The target was a carrier domain-containing protein from Bacillota.

Target sequence: MNIKKYEVYKMMANILNVEINQISKINYDDDFANYGMTSILAIKLVVMLEEKYNFEFHDSDLLFDKFNTFNKLFALLESY

Starting antibody Fv, numbered sequentially along each chain: VH: DVQLQESGPSLVKPSQTLSLTCSVTGDSVENQQWSWIRKFPGNRLEYMGYVDPEGDAAYNPSLKSRISITRDTSKNQYYLDLNSVTTEDTATYYCANGSTDYWGQGTLVTVSA VL: DIVLTQSPATLSVTPGNSVSLSCRASQSVDKYLHWYQQKSHESPRLLIKYTSMSASGIPSRFSGSGSGTDFTLSINSVETEDFGMYFCQQTLDDIDTFGGGTKLEIK

The predicted pose of the binder on its target:
């Protein structure tokens, strides 16, 4: 699917309650947990992505370790 | 660990363009924002701007008509061009990552006739 | 523009004593205030991020506090290796700004 990275930054900023430029500075290989992402908040991210891009993640992809960095997340999203 | 190394001329004449290169190792230039920062004589630091993972740049408004920050993903480098320099642009120039926790060693650039 | 004002400009201290360095912002920067050390002929080194979080490998004698517009870097029991320049930085805005620095020198 065609993902606009800025839209994902906005979702992350909302979920983590930080300014968007704090998200845009995150290294694409850094674990989101280092920035306060928990498994519960990760579910919120999943829901926001499914609604925005009108798809459903496979159950096997709903493990936080599968999308806990921007590199993993964008690669996973491209596979749909 | 990320390592950054500045390269370029140490002496530039007034009205010329200052061009610097930052070579990045230990990470891809596509993985984060990459910044240029300078330190003037007298120890004042100025954030100049950055290039982002999409190749788009943002600049300090005080410099926006004279500054360009670009990158070459195949060489894993990014660049500073500062046009129409004056003696007031004499400074030590640093490259740094987006969160500014990794810095190059800095390169002194003197602008003098 | 957010202006960061550091005080004092120079601080003379005998090793073993404790000091506090001030950084004041012209408007709130929330928690997005960071502290750097720079010794002669070296690059800046991140000490404290987000007001109070120690950067990796930073000795516990360095601590940060404050919020909004008023921030403090504390150095407990200053060591001879601590002398140098200290800068605060705000990252609330897309384009960062730095304070003017405090020079920490031996008394």
């Amino acid at each position: 699917m065609n993902i606009k990275k800025y839209e994902v930054y906005k979702m992350m900023a909302n979920i983590l309650n930080v300014e968007i430029n704090q998200i845009s500075k995150i290294n694409y290989d850094d674990d989101f947990a280092n920035y306060g992402m928990t498994s519960i908040l990760a579910i919120k991210l999943v829901v926001m992505l499914e609604e925005k891009y009108n798809f459903e993640f496979h159950d096997s992809d709903l493990l936080f370790d599968k999308f806990n960095t921007f590199n993993k997340l964008f690669a996973l999203l491209e596979s749909y | 660990d990320v390592q950054l190394q500045e390269s370029g001329p140490s002496l530039v004449k007034p009205s010329q363009t200052l061009s610097l290169t930052c070579s990045v190792t230990g990470d891809s230039v596509e993985n984060q924002q990459w910044s240029w920062i300078r330190k003037f004589p007298g120890n004042r630091l100025e954030y100049m701007g950055y290039v982002d993972p999409e190749g788009d740049a943002a600049y300090n408004p005080s410099l926006k008509s004279r500054i360009s920050i670009t990158r070459d993903t195949s060489k894993n480098q990014y660049y500073l061009d500062l046009n129409s320099v004056t003696t007031e642009d004499t400074a030590t120039y640093y490259c740094a990552n987006g969160s500014t926790d990794y810095w190059g060693q800095g390169t002194l650039v003197t602008v003098s006739a | 523009d957010i202006v960061l004002t550091q005080s004092p400009a120079t601080l003379s201290v005998t090793p073993g004593n404790s000091v506090s360095l001030s950084c004041r912002a012209s408007q709130s920067v929330d928690k997005y205030l960071h502290w750097y050390q720079q010794k002669s002929h070296e690059s800046p080194r991140l000490l404290i991020k987000y007001t109070s979080m120690s950067a990796s490998g930073i000795p516990s004698r360095f601590s940060g506090s404050g919020s909004g517009t008023d921030f403090t870097l504390s150095i407990n029991s200053v060591e001879t290796e601590d002398f140098g320049m200290y800068f605060c930085q705000q990252t609330l805005d897309d384009i960062d700004t730095f304070g003017g620095g405090t020079k920490l020198e031996i008394k």

All structures and all effects of sequence changes described here were predicted by computation, not measured.

The first candidate combined heavy-chain Asp27→Glu with light-chain Tyr50→Met. Asp27, in CDR-H1, hydrogen-bonded to target Asn27 while lying near the like-charged target Asp29, and Tyr50, in CDR-L2, hydrogen-bonded to target Gln22. The predicted effect was strongly negative, and the starting design remained the current lead. The antibody could not be placed reliably. Glutamate kept the unfavorable charge and methionine lacked the hydroxyl, so both hydrogen bonds may have suffered.

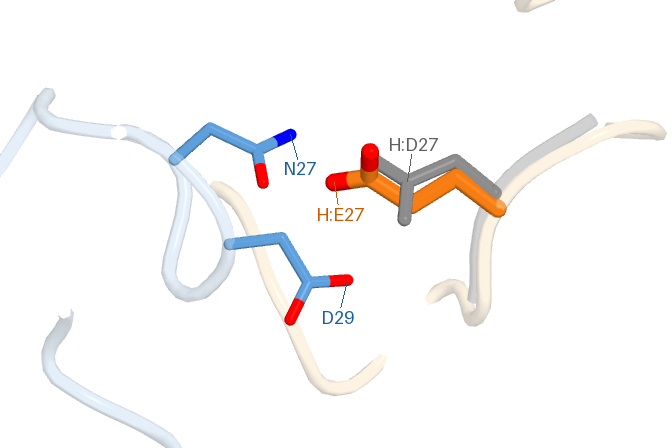
Heavy-chain Asp27→Glu is overlaid on the earlier pose near target Asn27 and Asp29, with the old side chain gray, the new one orange and target residues blue. In every panel, a dashed line is a polar contact in that particular model; some don't hold up in repeat predictions, and the text doesn't count them.

Next came heavy-chain Gln32→Leu and light-chain Tyr32→Met. The CDR-H1 glutamine rested against target Asn27, while the CDR-L1 tyrosine lay against target Glu19 and Gln22 and hydrogen-bonded to the Glu19 backbone. Predicted affinity decreased sharply, and no dependable pose emerged. Both replacements put nonpolar side chains against polar partners, a plausible mismatch.

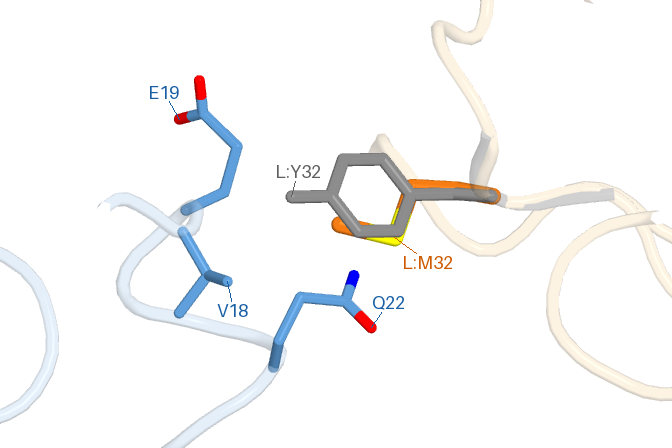
Light-chain Tyr32→Met is overlaid on the earlier pose beside target Val18, Glu19 and Gln22.

Light-chain Tyr32→His was then paired with heavy-chain Gly98→Trp, at a CDR-H3 position that only grazed target Lys25. The result was a large predicted loss, with the binding mode left uncertain. Histidine may have been too short to reach the target Glu19 backbone as tyrosine had, or tryptophan may have crowded the interface.

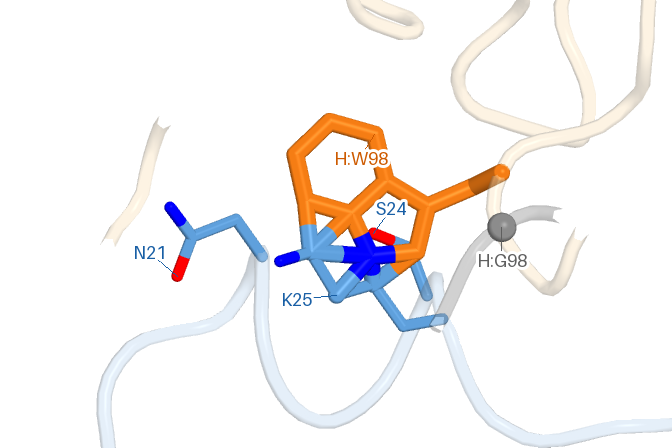
Heavy-chain Gly98→Trp is shown with target Asn21, Ser24 and Lys25.

Another candidate carried heavy-chain Asp27→Gln and Gly98→Gln, altering the hydrogen-bond partner of target Asn27 and the glycine at the edge of target Lys25. The predicted effect was negative. In a shifted pose, Gln98 lay against Lys25, but Gln27 merely brushed target Asn71. Heavy-chain Asn31 also lost its hydrogen bonds to target Tyr28, Asp29 and Asn71. Disturbing that network probably cost more than was gained by removing the repulsion from Asp29.

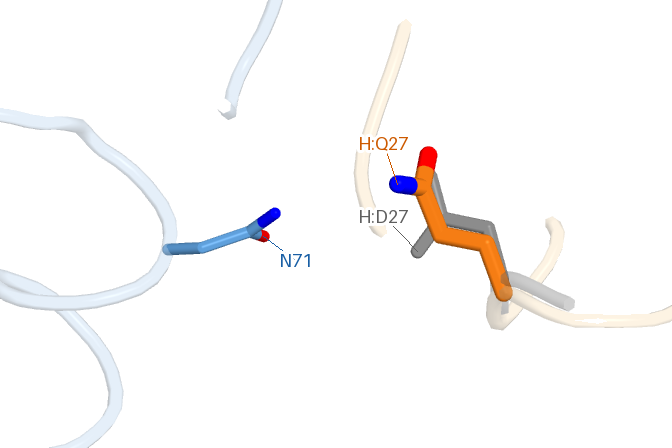
Heavy-chain Asp27→Gln is shown near target Asn71, with the old binder overlaid on the new pose.

Light-chain Tyr32→Trp and Asp96→Ala changed the ring covering target Glu19 and Gln22 and the CDR-L3 acid that formed a salt bridge with target Lys25. Predicted affinity fell steeply, and the complex had no trustworthy arrangement. Tryptophan has a different shape and hydrogen-bond geometry from tyrosine, and alanine left Lys25 without its acidic partner. Either could have contributed.

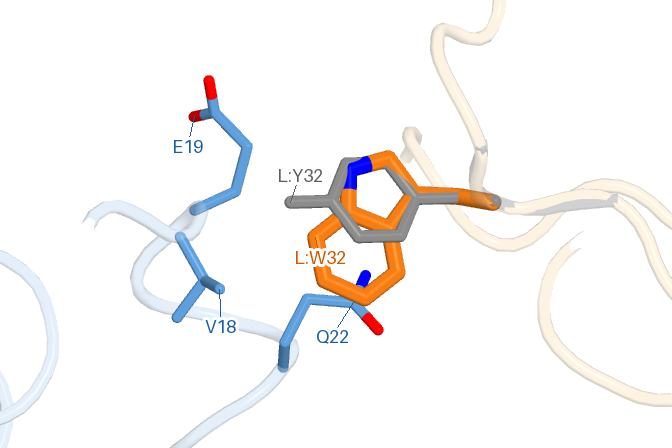
Light-chain Tyr32→Trp is overlaid on the earlier pose with target Val18, Glu19 and Gln22.

Heavy-chain Pro53→Thr was tried with light-chain Asp94→Asn. Pro53, in CDR-H2, sat against target Tyr28, whereas Asp94, in CDR-L3, had only marginal contact with target Asn21. A large predicted loss followed, without a reliable pose. A hydroxyl may have suited the aromatic neighbor poorly, or the charge at light-chain 94 may have mattered more than its contacts suggested.

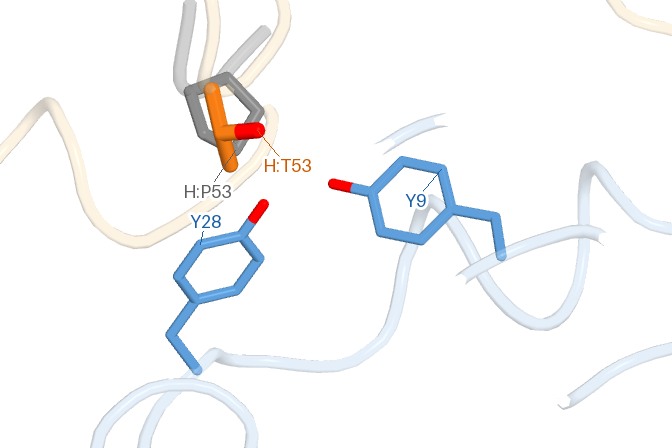
Heavy-chain Pro53→Thr is overlaid on the earlier pose near target Tyr9 and Tyr28.

Light-chain Thr91→Asp and Asp94→Glu both fell in CDR-L3. Thr91 made a backbone hydrogen bond to target Gln22, and Asp94 skimmed target Asn21. Predicted affinity increased, and this candidate became the current lead. Asp91 made backbone hydrogen bonds to both Asn21 and Gln22, a further hydrogen bond to Gln22, and a salt bridge with target Lys25. Glu94 remained peripheral, and light-chain Leu92 lost its backbone hydrogen bond to Asn21. A short carboxylate serving both an amide and a lysine offered a likely explanation, although the two replacements were not tested separately.

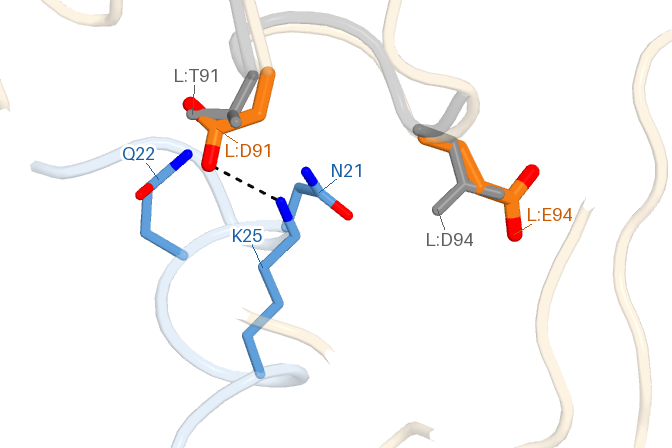
Light-chain Thr91→Asp and Asp94→Glu are shown with target Asn21, Gln22 and Lys25.

On that new background, heavy-chain Asn31→Asp was combined with heavy-chain Pro53→Leu. Both original residues lay against target Tyr28. Asn31, in CDR-H1, also formed a backbone-to-backbone hydrogen bond with it and hydrogen-bonded to target Asp29 and Asn71. The predicted effect was strongly negative, and the antibody's position became uncertain. Aspartate cannot donate a side-chain hydrogen bond as asparagine does and would probably repel Asp29, while leucine may have been too long beside Tyr28.

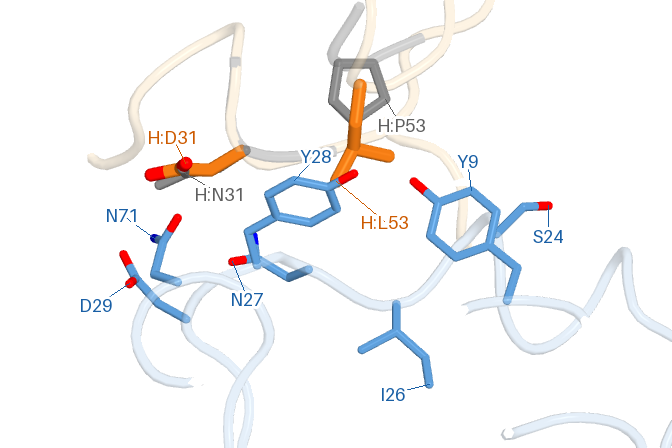
Heavy-chain Asn31→Asp and Pro53→Leu are overlaid on the earlier pose among target residues including Tyr28, Asp29 and Asn71.

Heavy-chain Asn31→Gly and Gly98→Ser removed the amide serving target Asp29 and Asn71 and added a small side chain at the fringe of target Lys25. This brought a large predicted loss and no credible pose. Glycine could in principle keep the backbone bond to target Tyr28, so the missing side chain was a reasonable suspect, though serine's share was unknown.

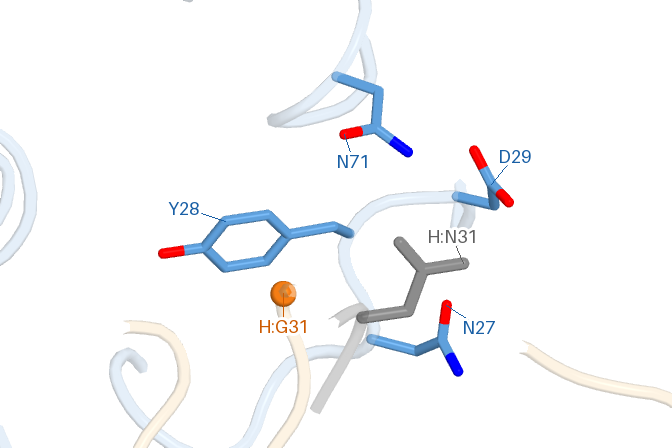
Heavy-chain Asn31→Gly is overlaid on the earlier pose with target Asn27, Tyr28, Asp29 and Asn71.

Light-chain Tyr32→His returned, now with light-chain Glu94→Gln. The tyrosine engaged target Glu19 and Gln22, and the glutamate lightly contacted target Asn21. Against the current lead, predicted affinity decreased greatly, and the pose was unresolved. A second loss with histidine pointed toward a need for tyrosine's reach, but neutralizing position 94 had also accompanied an earlier loss.

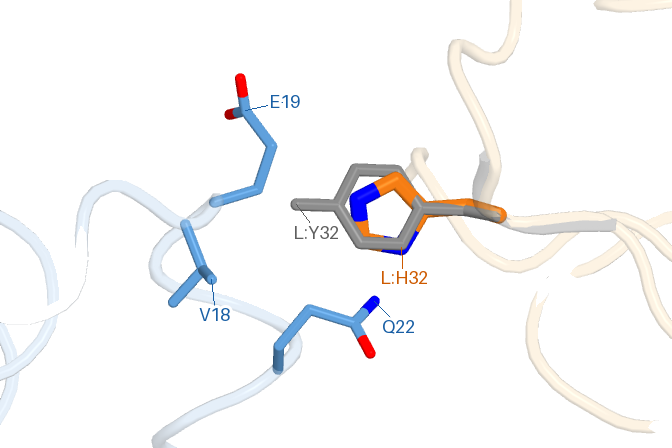
Light-chain Tyr32→His is overlaid on the earlier pose beside target Val18, Glu19 and Gln22.

The following candidate joined heavy-chain Asp27→Gln, at the contact with target Asn27, to light-chain Tyr32→Asp, at the contact with target Glu19 and Gln22. Its predicted effect was severely negative, with no well-defined complex. Aspartate gave up the ring and put a negative charge near Glu19, which probably compounded any cost of Gln27.

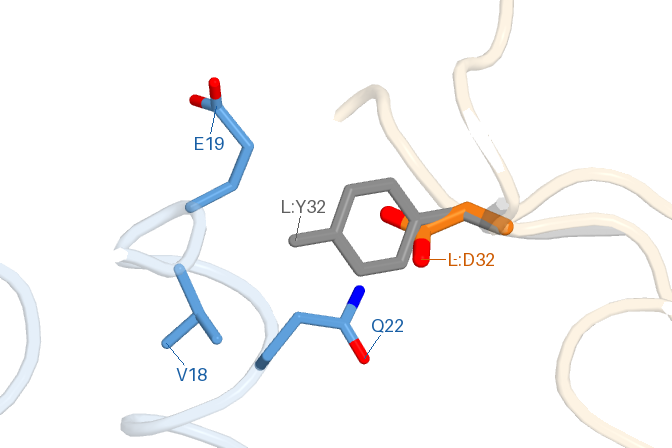
Light-chain Tyr32→Asp is overlaid on the earlier pose near target Val18, Glu19 and Gln22.

Light-chain Asp91→Tyr and Asp93→Glu addressed CDR-L3 again. Asp91 linked target Asn21, Gln22 and Lys25, and Asp93 made a backbone hydrogen bond to Asn21. The predicted loss was large, and no placement was convincing. Tyrosine removed the salt bridge and added bulk to a close polar contact, and the longer glutamate may also have unsettled the loop.

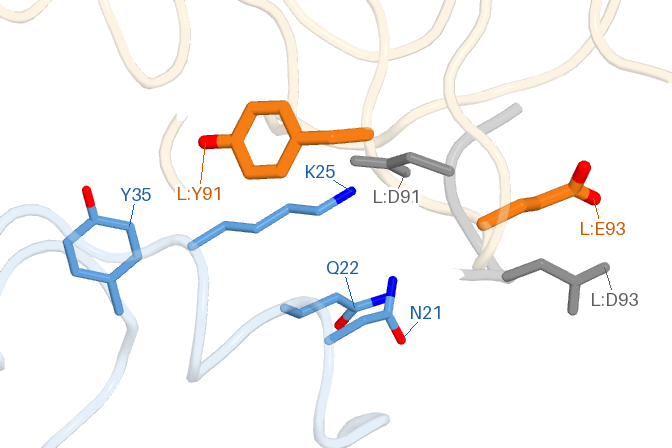
Light-chain Asp91→Tyr and Asp93→Glu are shown with target Asn21, Gln22, Lys25 and Tyr35.

Heavy-chain Pro53→Val was paired with light-chain Asp96→Thr, replacing the proline against target Tyr28 and an acid salt-bridged to target Lys25. The predicted effect was positive, making this the current lead. Val53 still rested on Tyr28, Thr96 had no persistent target contact, and light-chain Leu92 regained its backbone hydrogen bond to target Asn21. With light-chain Asp91 already serving Lys25, a second nearby acid may have been redundant or even straining the loop. Valine, compact and nonpolar like proline, plausibly suited Tyr28. Neither replacement could be credited alone.

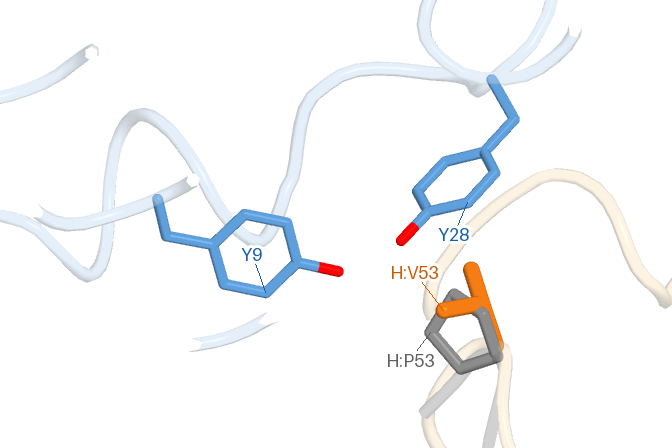
Heavy-chain Pro53→Val is shown with target Tyr9 and Tyr28.

From there, heavy-chain Glu54→Val was tried with light-chain Asp91→Asn. Glu54, in CDR-H2, leaned against target Lys5, and Asp91 held target Asn21, Gln22 and Lys25. Predicted affinity decreased. The antibody adopted a different pose, with Val54 against target Tyr28 and Asn91 making a backbone hydrogen bond to target Tyr6. Both replacements removed an acid from beside a target lysine, which may have left the original orientation less well anchored.

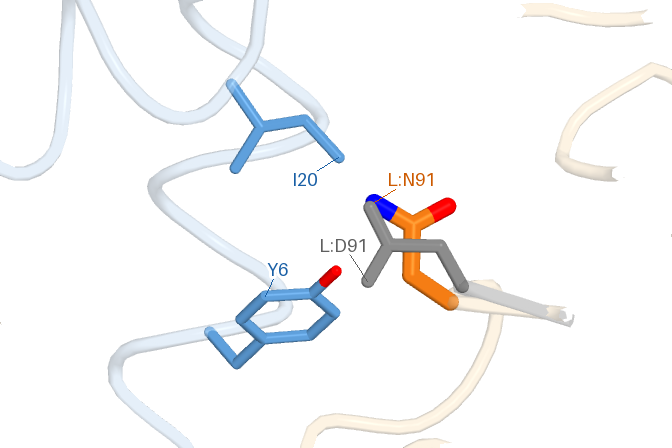
Light-chain Asp91→Asn is shown near target Tyr6 and Ile20, with the old binder overlaid on the new pose.

Heavy-chain Asn31→Val and Gln33→Asp changed two CDR-H1 residues, the first bonded to target Tyr28, Asp29 and Asn71 and the second lying along target Lys25. The outcome was a steep predicted loss with an indeterminate pose. Valine could not make asparagine's side-chain hydrogen bonds, and any attraction between the new aspartate and Lys25 apparently did not compensate.

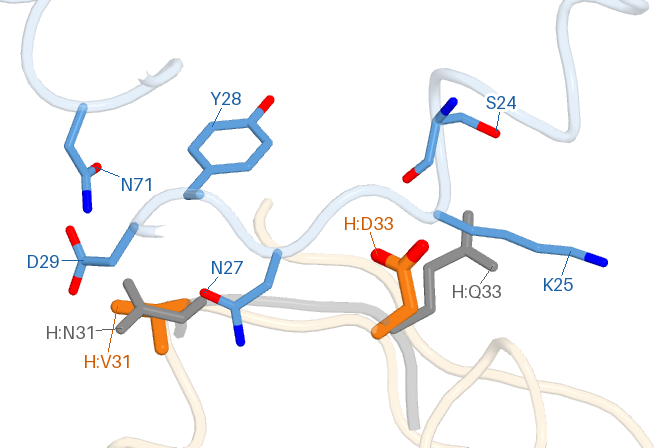
Heavy-chain Asn31→Val and Gln33→Asp are overlaid on the earlier pose with target residues including Lys25, Tyr28, Asp29 and Asn71.

Light-chain Asp91→Leu and Glu94→Arg replaced the salt-bridge partner of target Lys25 and the acid at the margin of target Asn21. Predicted affinity dropped heavily, and the antibody found no clear position. Leucine offered no polar side chain to Lys25 or target Gln22, and arginine made the loop still less complementary in charge to the lysine, a likely added penalty.

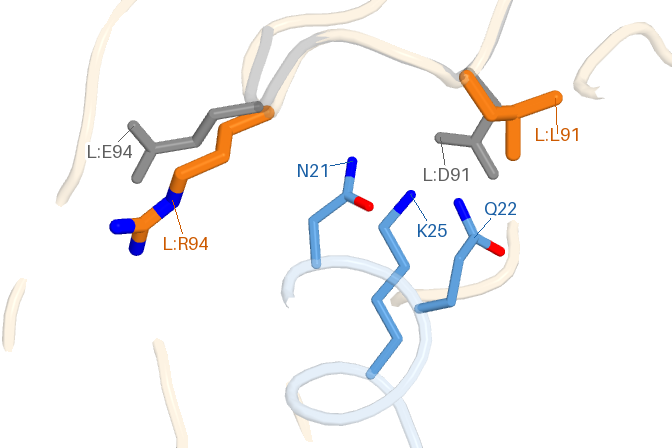
Light-chain Asp91→Leu and Glu94→Arg are overlaid on the earlier pose with target Asn21, Gln22 and Lys25.

Heavy-chain Asn31→Tyr and Glu54→Ser altered the asparagine bridging target Tyr28, Asp29 and Asn71 and the glutamate against target Lys5. The predicted effect was strongly negative, again without a reliable pose. Tyrosine was probably too large to reproduce the amide's close hydrogen bonds, while serine gave up both length and charge beside Lys5.

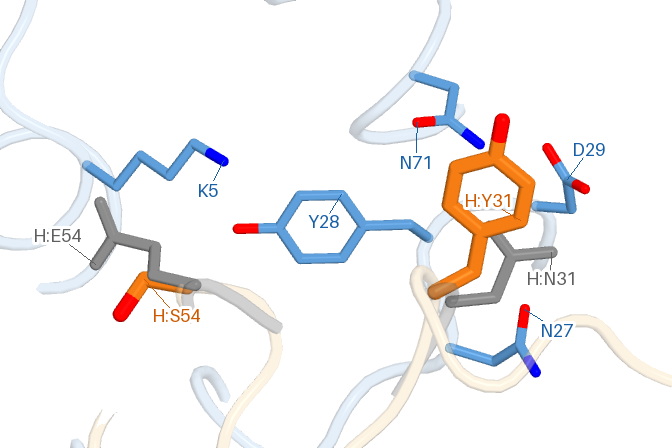
Heavy-chain Asn31→Tyr and Glu54→Ser are overlaid on the earlier pose with target Lys5, Asn27, Tyr28, Asp29 and Asn71.

The best design overall carried heavy-chain Pro53→Val and light-chain Thr91→Asp, Asp94→Glu and Asp96→Thr. It showed a large predicted gain over the start, and its interface was modelled with confidence.

Final sequences: VH: DVQLQESGPSLVKPSQTLSLTCSVTGDSVENQQWSWIRKFPGNRLEYMGYVDVEGDAAYNPSLKSRISITRDTSKNQYYLDLNSVTTEDTATYYCANGSTDYWGQGTLVTVSA VL: DIVLTQSPATLSVTPGNSVSLSCRASQSVDKYLHWYQQKSHESPRLLIKYTSMSASGIPSRFSGSGSGTDFTLSINSVETEDFGMYFCQQDLDEITTFGGGTKLEIK

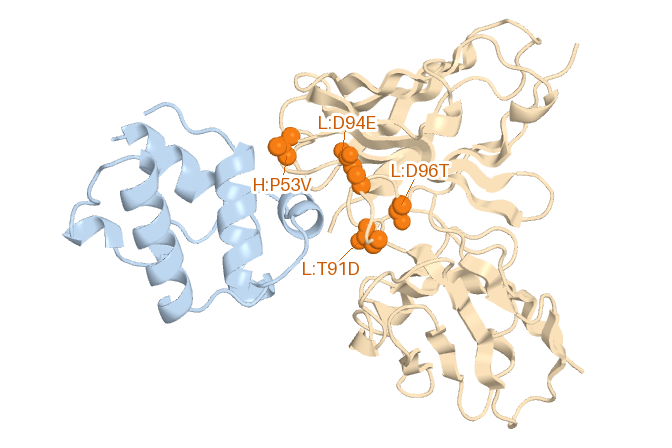
The whole final complex is shown with the target pale blue, the binder pale orange and the side chains that differ from the start as orange spheres.

The predictions favored a largely polar interface built on two neighboring target patches. At target Asn21, Gln22 and Lys25, they favored a short acid at light-chain 91, supported by backbone hydrogen bonds from light-chain Leu92 and Asp93. With that acid present, light-chain 96 could be a neutral threonine. Light-chain Tyr32 supplied a ring and a hydrogen bond at target Glu19, and light-chain Tyr50 a hydrogen bond at Gln22. At target Asn27, Tyr28, Asp29 and Asn71, they favored a small neutral amide at heavy-chain 31 and a compact nonpolar residue at heavy-chain 53. Heavy-chain Asp27, Gln32, Gln33 and Glu54 completed the contacts with Asn27, Lys25 and Lys5.

The predictions argued against replacing heavy-chain Asn31 or light-chain Tyr32, or exchanging light-chain Asp91 for a neutral residue, since every such candidate lost predicted affinity. More tentatively, they favored keeping glycine at heavy-chain 98 and an acid at light-chain 94, and avoiding new acids facing target Glu19 or Asp29. Because every candidate carried two replacements, these preferences were inferred from recurring patterns, and no single residue's effect was isolated.